# Fitting a nanobody to the UPF0250 protein DEO41_00825

A surface that mixes oily and charged side chains poses a chemical problem: a binder gains by shielding nonpolar groups from water, but pays for any polar group it buries without a partner. The UPF0250 protein DEO41_00825, from Betaproteobacteria, offers such a surface across its helices, strands and loops. Every structure and binding outcome here is computed, not measured.

Target sequence: MDSPQTQKTEGIEYPISFPIKVIGHSTPQFEEDVLKILRKHAPDVDDHEVTTSMSNNKTYVSLTCTFCAESLSHLETIYAELKASPSVSIVL

Starting nanobody: QVQLVEYGGGSVQAGGYLRLSCVASGSILSLFSMGWYRQAPGKERELVASIFLPGFTGYADSVKGRFTISRDNAKNTVYLQMNSLKPEDTAVYYCAARILSNPSQLYWGQGTQVTVSS

The predicted pose of the binder on its target:
Amino acid sequence: MDSPQTQKTEGIEYPISFPIKVIGHSTPQFEEDVLKILRKHAPDVDDHEVTTSMSNNKTYVSLTCTFCAESLSHLETIYAELKASPSVSIVL
Amino acid sequence: QVQLVEYGGGSVQAGGYLRLSCVASGSILSLFSMGWYRQAPGKERELVASIFLPGFTGYADSVKGRFTISRDNAKNTVYLQMNSLKPEDTAVYYCAARILSNPSQLYWGQGTQVTVSS
Repeated sequence: MDSPQTQKTEGIEYPISFPIKVIGHSTPQFEEDVLKILRKHAPDVDDHEVTTSMSNNKTYVSLTCTFCAESLSHLETIYAELKASPSVSIVL
Repeated sequence: QVQLVEYGGGSVQAGGYLRLSCVASGSILSLFSMGWYRQAPGKERELVASIFLPGFTGYADSVKGRFTISRDNAKNTVYLQMNSLKPEDTAVYYCAARILSNPSQLYWGQGTQVTVSS
């Protein structure tokens, strides 16, 4: 099952609760676009962990979402899709 | 324990450049992502650049096209190349890291001052 193509991560036992931070432009579509990507890959994303804040003359919105990351590749897929979204400026 | 130490801050005239570095040490096998924040006097700390893999970078609009974040995993170091500097870039710059073994905590460096004079 754990073949040589699988990267081994010492000391990390998945799933882990991961609070991803996403920053983008303050548009009506931003939160919906982010949540669509997250729900596609983590359908049980906990809506109680969504926090929104404004910054820099209310031009940007910061969204923190907590989800269960099931593997490193699961996290990397989510980060890559978020970065590819035109609504998203920064993911951390 | 994870420690982050920033280097490369200083004073420069507008239009100039600086390169910051941040060296991570300690329990860094689960180091996932790194970023640069900045904080000007009387302002909130803002995230200006992030990286988790080569080619997977993000920037605030205020620095896009002028700043470049990069990462050298062999040296556990993240860099911020800052070109075409403006007085508005004056701030303390902080390195931050996300560690998978404690993902709800951001780890922070001590900060390095960047001053851009007109």

Residues are numbered sequentially along each chain, not by an antibody scheme, and CDR1, CDR2 and CDR3 are the nanobody's binding loops. Each round edits the baseline, the best design so far.

## Round 1: G55T

Binder G55, in CDR2, makes no lasting contact with the target. What happens when it becomes threonine?

Result: The edit is predicted to weaken binding and is dropped. T55 finds no partner either, while hydrogen bonds from binder Y59 and R98 to the backbone of target S89 and L92, respectively, disappear. The loop may need a backbone shape that glycine adopts more easily.

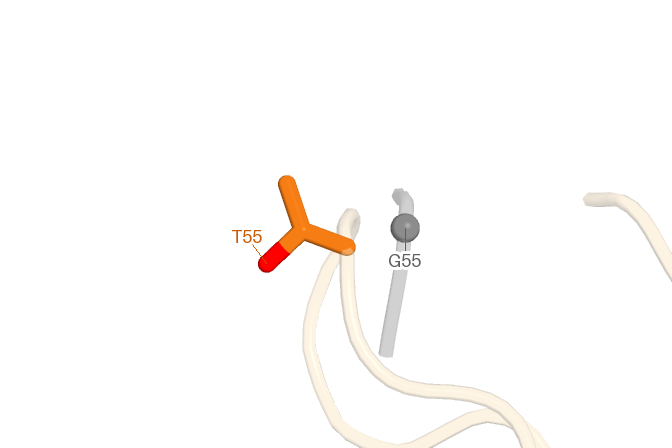
G55T, with the old binder laid onto the new pose and no target residue near enough to draw; close-ups show old side chains in gray, new ones in orange and target residues in blue. Only one of the repeated predictions is pictured each time, with dashes for its possible hydrogen bonds; some don't hold up in repeat predictions, and the text doesn't count them.

## Round 2: G55Y

How does a large aromatic ring fare in place of the same noncontacting glycine?

Result: Predicted binding is sharply reduced, and the complex cannot be modelled reliably. G55 stays. Both replacements fit the idea that this loop needs glycine's flexibility or small size.

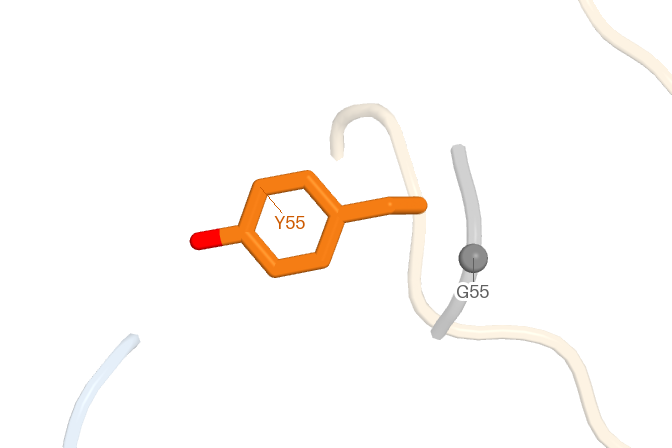
G55Y, with no target residue close enough to draw.

## Round 3: F32L/S50F/G55D

Binder F32, in CDR1, nestles against target F18, L72, L75 and Y79. In CDR2, S50 hydrogen-bonds to the backbone of target V91, and G55 has no partner. What follows from changing all three?

Result: The set is predicted to impair binding severely and is discarded. No dependable pose emerges. Losing the glycine could be enough, but shrinking F32 or crowding position 50 may also contribute.

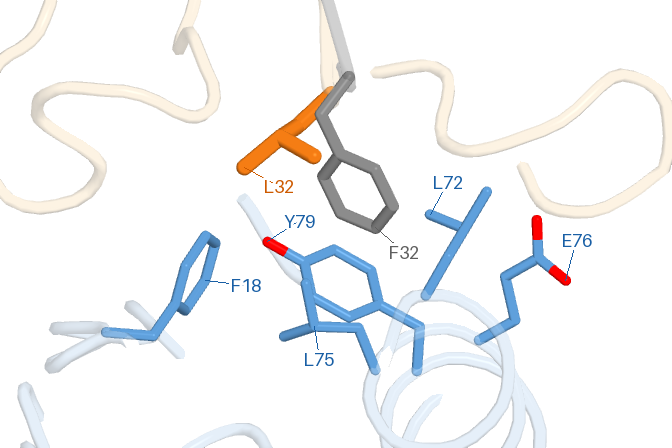
F32L laid onto the earlier pose, beside target F18, L72, L75, E76 and Y79.

## Round 4: F52K

Binder F52, in CDR2, rests against target Y79. Can lysine take the ring's place?

Result: Predicted binding falls steeply, with no trustworthy placement on the target, so F52 remains. Lysine probably brings a charge into a spot that favors nonpolar contact.

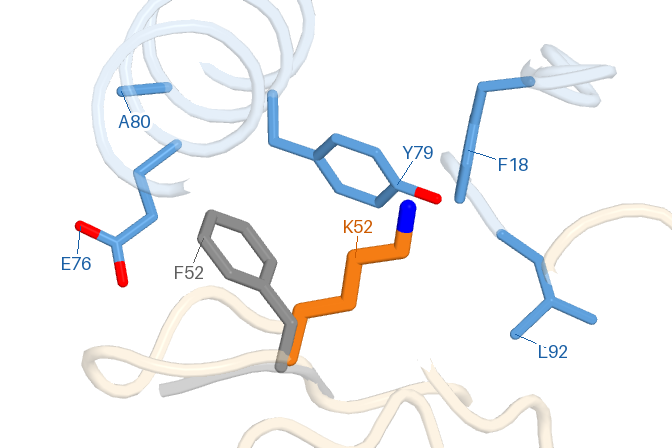
F52K laid onto the earlier pose, near target F18, E76, Y79, A80 and L92.

## Round 5: S33R/P103F

Binder S33, in CDR1, only grazes target Y79 and L92, while P103, in CDR3, lies against target F18. What do larger side chains do here?

Result: The pair is predicted to weaken binding greatly and is set aside. The pose becomes uncertain. Arginine may crowd a nonpolar area, or CDR3 may depend on proline's rigidity; the two effects cannot be separated.

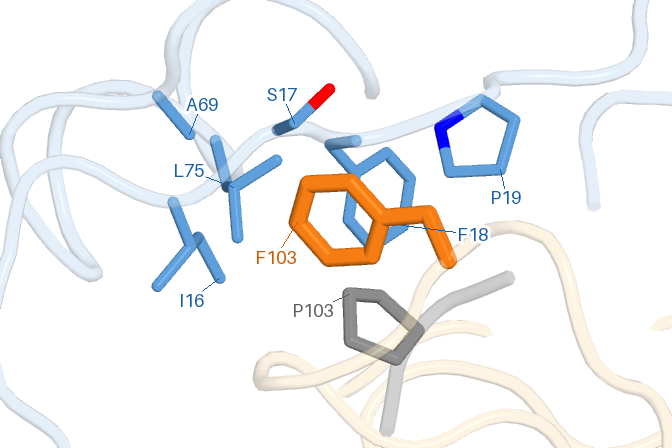
P103F laid onto the earlier pose, with target residues including I16, F18, P19 and L75.

## Round 6: F56W

Binder F56, in CDR2, leans on the target's helical A80 and K83. How does tryptophan compare?

Result: Predicted binding is reduced, and the baseline stands. W56 keeps those neighbors and adds target E76 and Y79, but the hydrogen bonds to the backbone of target S89 and L92 are lost. The bigger ring may shift the binder, so wider contact need not mean better fit.

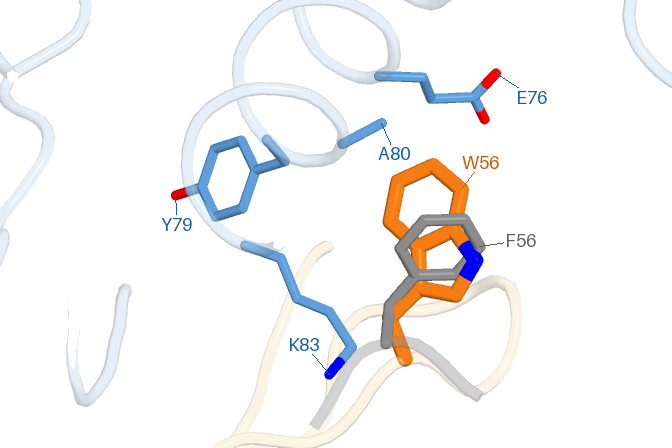
F56W beside target E76, Y79, A80 and K83.

## Round 7: S50V

Binder S50 makes a hydrogen bond to the backbone of target V91. What comes of exchanging it for valine, which has no hydroxyl?

Result: The edit is predicted to strengthen binding and enters the baseline. V50 gives up that bond and sits against target L92. Contacts shift elsewhere too: binder L29, P54 and P103 meet target E10, E76 and P19, respectively, while binder Y37 leaves target L92 and the bond to target S89 goes. A compact nonpolar group seems to suit this strand better than the hydroxyl does.

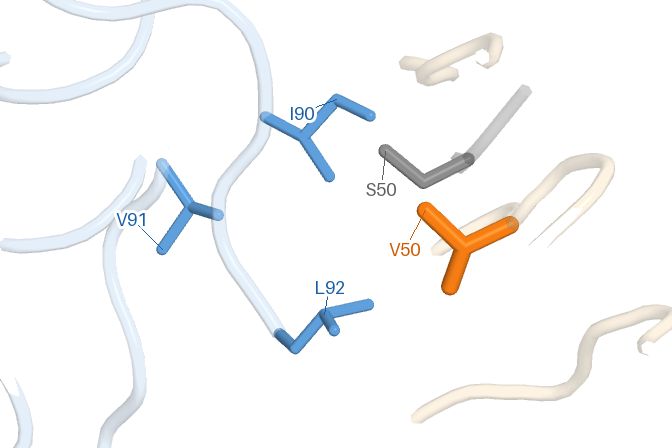
S50V beside target I90, V91 and L92.

## Round 8: R98L/S101V

In CDR3, binder R98 lies along target F18, and S101 just brushes target I12. What if both become nonpolar?

Result: Predicted binding is greatly reduced, and neither edit is kept. No convincing complex forms in the model. Arginine's reach and hydrogen-bonding ability may be missed, though S101V could share the blame.

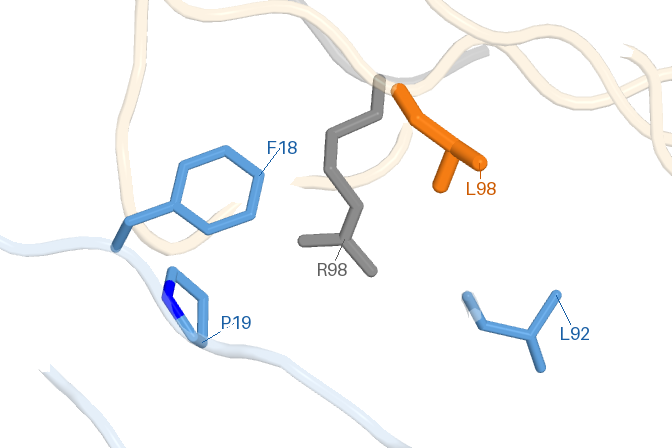
R98L laid onto the earlier pose, near target F18, P19 and L92.

## Round 9: P54N

Binder P54, in CDR2, now touches target E76. How does polar, more flexible asparagine behave there?

Result: This edit is predicted to improve binding and is carried forward. N54 makes only glancing contact with target E76, so the contacts do not explain the gain. Removing proline may let the loop relax.

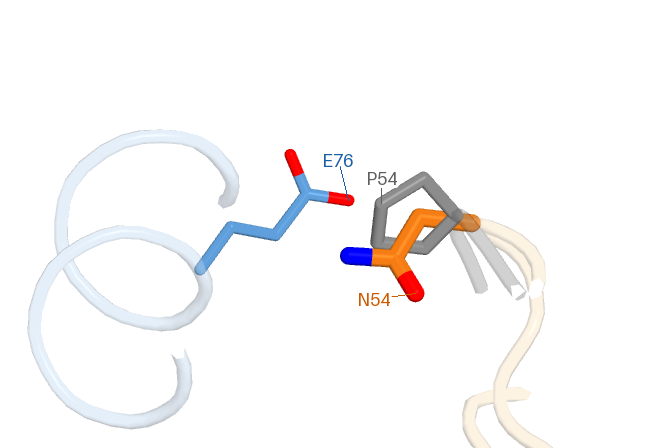
P54N beside target E76.

## Round 10: I99D

Binder I99, in CDR3, has no persistent target partner. What does a negative charge do at this position?

Result: The edit is predicted to impair binding heavily and is not adopted. The model yields no reliable pose. With no direct contact to lose, an effect on loop shape in this baseline is plausible.

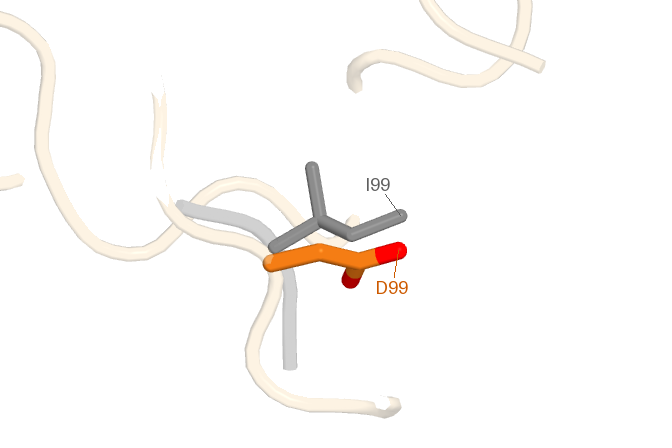
I99D laid onto the earlier pose, with no target residue close enough to draw.

## Round 11: F52I/L53I/F56L

In CDR2, binder F52 meets target Y79, L53 currently lacks a stable contact, and F56 meets target A80 and K83. How does an all-aliphatic trio perform?

Result: Predicted binding is improved, and all three edits join the baseline. I52 retains target Y79, I53 skims target E76, and L56 touches target Y79, A80 and K83. Smaller nonpolar side chains may settle against the helix more easily, but this round credits only the combination.

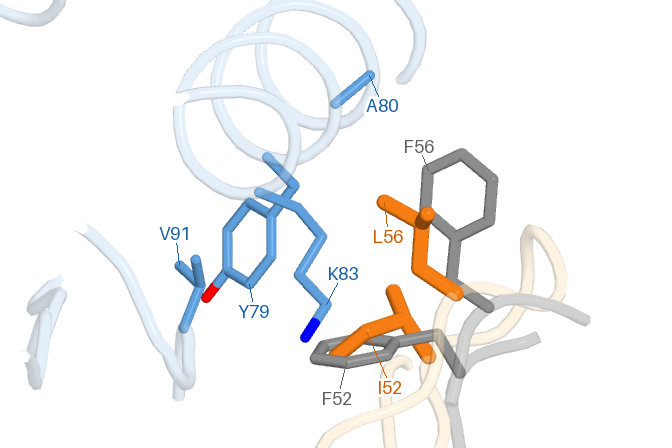
F56L and F52I beside target Y79, A80, K83 and V91.

## Round 12: R98I/P103D

Binder R98 contacts target F18 and, in this baseline, hydrogen-bonds to the backbone of target P19. Binder P103 touches both residues. What happens with isoleucine and aspartate in their places?

Result: The pair is predicted to weaken binding drastically and is rejected. I98 touches target F18 and P19 but cannot make the hydrogen bond, and D103 loses hold of the target. A new bond from binder E46 to target S55 does not compensate. The lost arginine bond, the lost proline contact or both could be responsible.

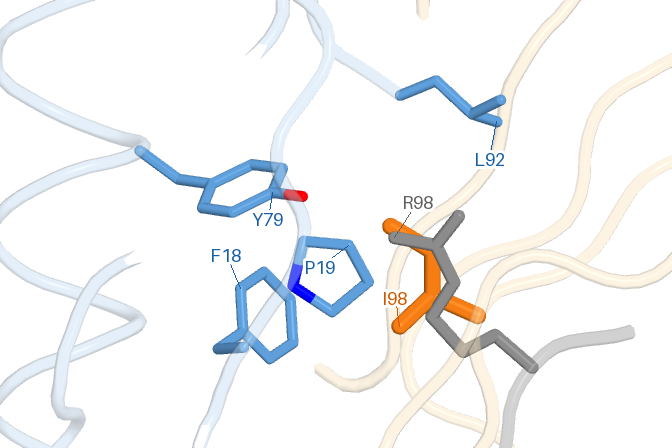
R98I near target F18, P19, Y79 and L92.

## Round 13: F32H/I52L/S104N

Binder F32 sits among target F18, L72, L75 and Y79, I52 adjoins target Y79, and S104, in CDR3, lightly touches target P19. What do three replacements of broadly similar size do?

Result: Predicted binding is far weaker, with no credible pose, and the baseline holds. Polar histidine may suit that oily cluster poorly, although the other edits are not ruled out.

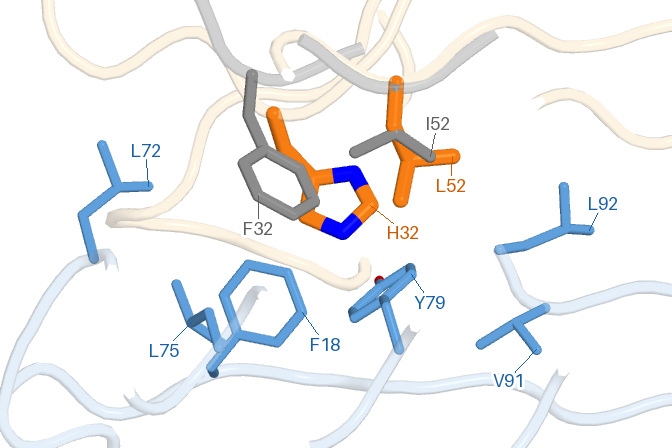
F32H and I52L laid onto the earlier pose, with target residues including F18, L72, L75 and Y79.

## Round 14: N102R

Binder N102, in CDR3, does not engage the target consistently. Does a long, positive side chain change matters?

Result: Predicted binding is essentially unchanged, and N102 is retained. R102 also finds no lasting partner, probably because it faces solvent.

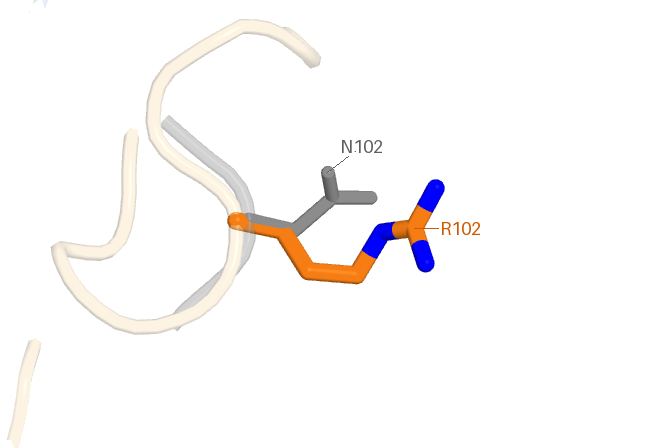
N102R, with no target residue close enough to draw.

## Round 15: L29S/I99D

Binder L29, in CDR1, rests on target E10, and I99 still has no regular partner. How does I99D fare alongside a serine at position 29?

Result: Together they are predicted to strengthen binding, and both are kept. S29 lightly brushes target K8, T9, E10 and I12, while D99 stays out of contact. Binder L100 gains contact with target L75, although binder S30 and L56 slip from target I12 and A80. Serine may suit the target's largely polar loop, but it is not tested alone. The contacts do not explain the contrast with round 10; the effect of I99D appears to depend on the surrounding sequence.

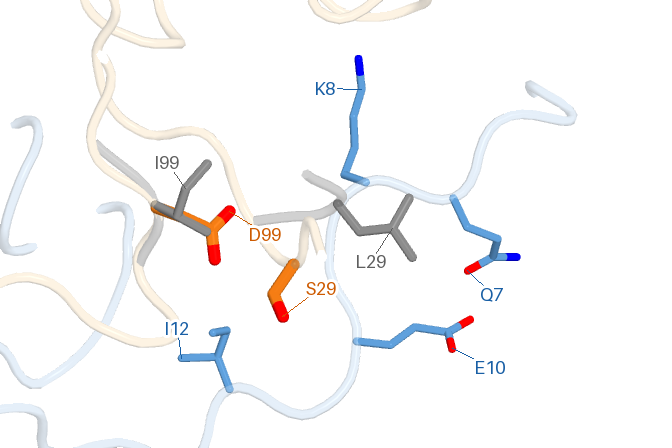
L29S and I99D, with target Q7, K8, E10 and I12.

## Round 16: L56F

Binder L56 lies against target Y79 and K83. What does restoring the original phenylalanine do?

Result: The reversal is predicted to impair binding, so L56 stays. F56 adds contact with target A80, yet this single edit shows that leucine is favored in this background. As in round 6, more bulk may fit the helix less comfortably.

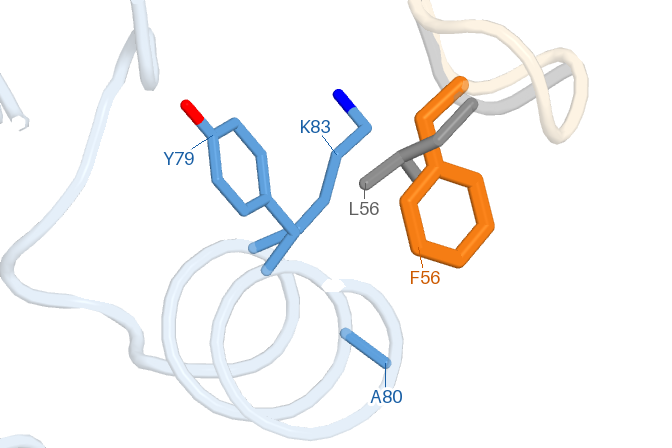
L56F beside target Y79, A80 and K83.

## Round 17: S30N/V50Y/T57D

Binder S30, in CDR1, grazes target I12. In CDR2, V50 contacts target L92 and T57 scarcely reaches target K83. What is the effect of asparagine, tyrosine and aspartate here?

Result: Predicted binding is reduced, and the edits are left out. N30 meets target I12. Y50 spreads over target I90, V91 and L92 and hydrogen-bonds to the V91 backbone, while D57 forms a salt bridge with target K83. Binder L56 trades target Y79 for A80. The added contacts do not explain the loss, though tyrosine's bulk or the cost of stripping water from polar groups might.

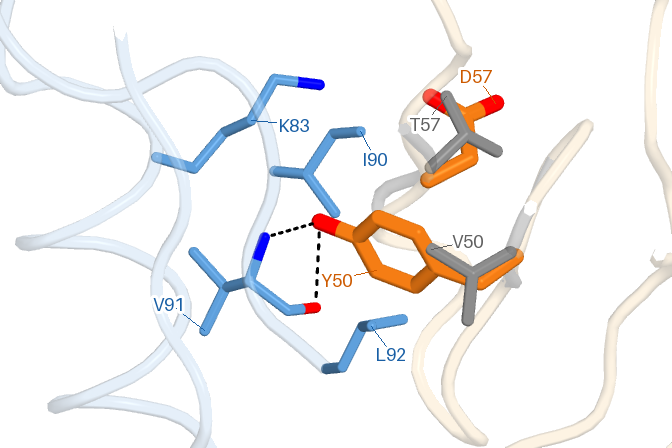
V50Y and T57D beside target K83, I90, V91 and L92.

## What this target wants from a binder

The best design comes from round 15 and carries L29S/S50V/F52I/L53I/P54N/F56L/I99D. Its interface is modelled with confidence, and its predicted binding is much stronger than that of the starting nanobody.

Final nanobody: QVQLVEYGGGSVQAGGYLRLSCVASGSISSLFSMGWYRQAPGKERELVAVIIINGLTGYADSVKGRFTISRDNAKNTVYLQMNSLKPEDTAVYYCAARDLSNPSQLYWGQGTQVTVSS

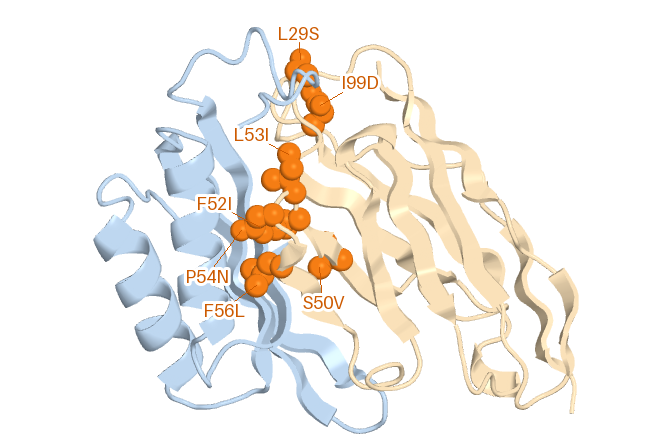
The final complex, with the target in pale blue, the binder in pale orange and side chains that differ from the start as orange spheres.

The predictions favor a nonpolar core around target F18. Binder F32 contacts it along with target L72, L75 and Y79; binder L100 covers target I12, I16, F18 and L75; and binder P103 also rests on F18. Binder R98 adds contact there and a hydrogen bond to the target's P19 backbone. Keeping F32, R98 and P103 looks prudent, although each is replaced only in combination with other edits.

Around that core, the predictions favor modest aliphatic side chains: binder V50 and framework L47 against target L92, I52 against target Y79, and L56 against target Y79 and K83. Polar residues fit at the margins, with binder N54 beside target E76, S29 near the target's loop, and framework D61 hydrogen-bonded to target Y60.

On the binder, the predictions argue against replacing G55, placing lysine at position 52, or putting aromatic bulk at position 56 and possibly 50. They support D99 only in the context where it accompanies S29, and they give no reason to add contacts for their own sake.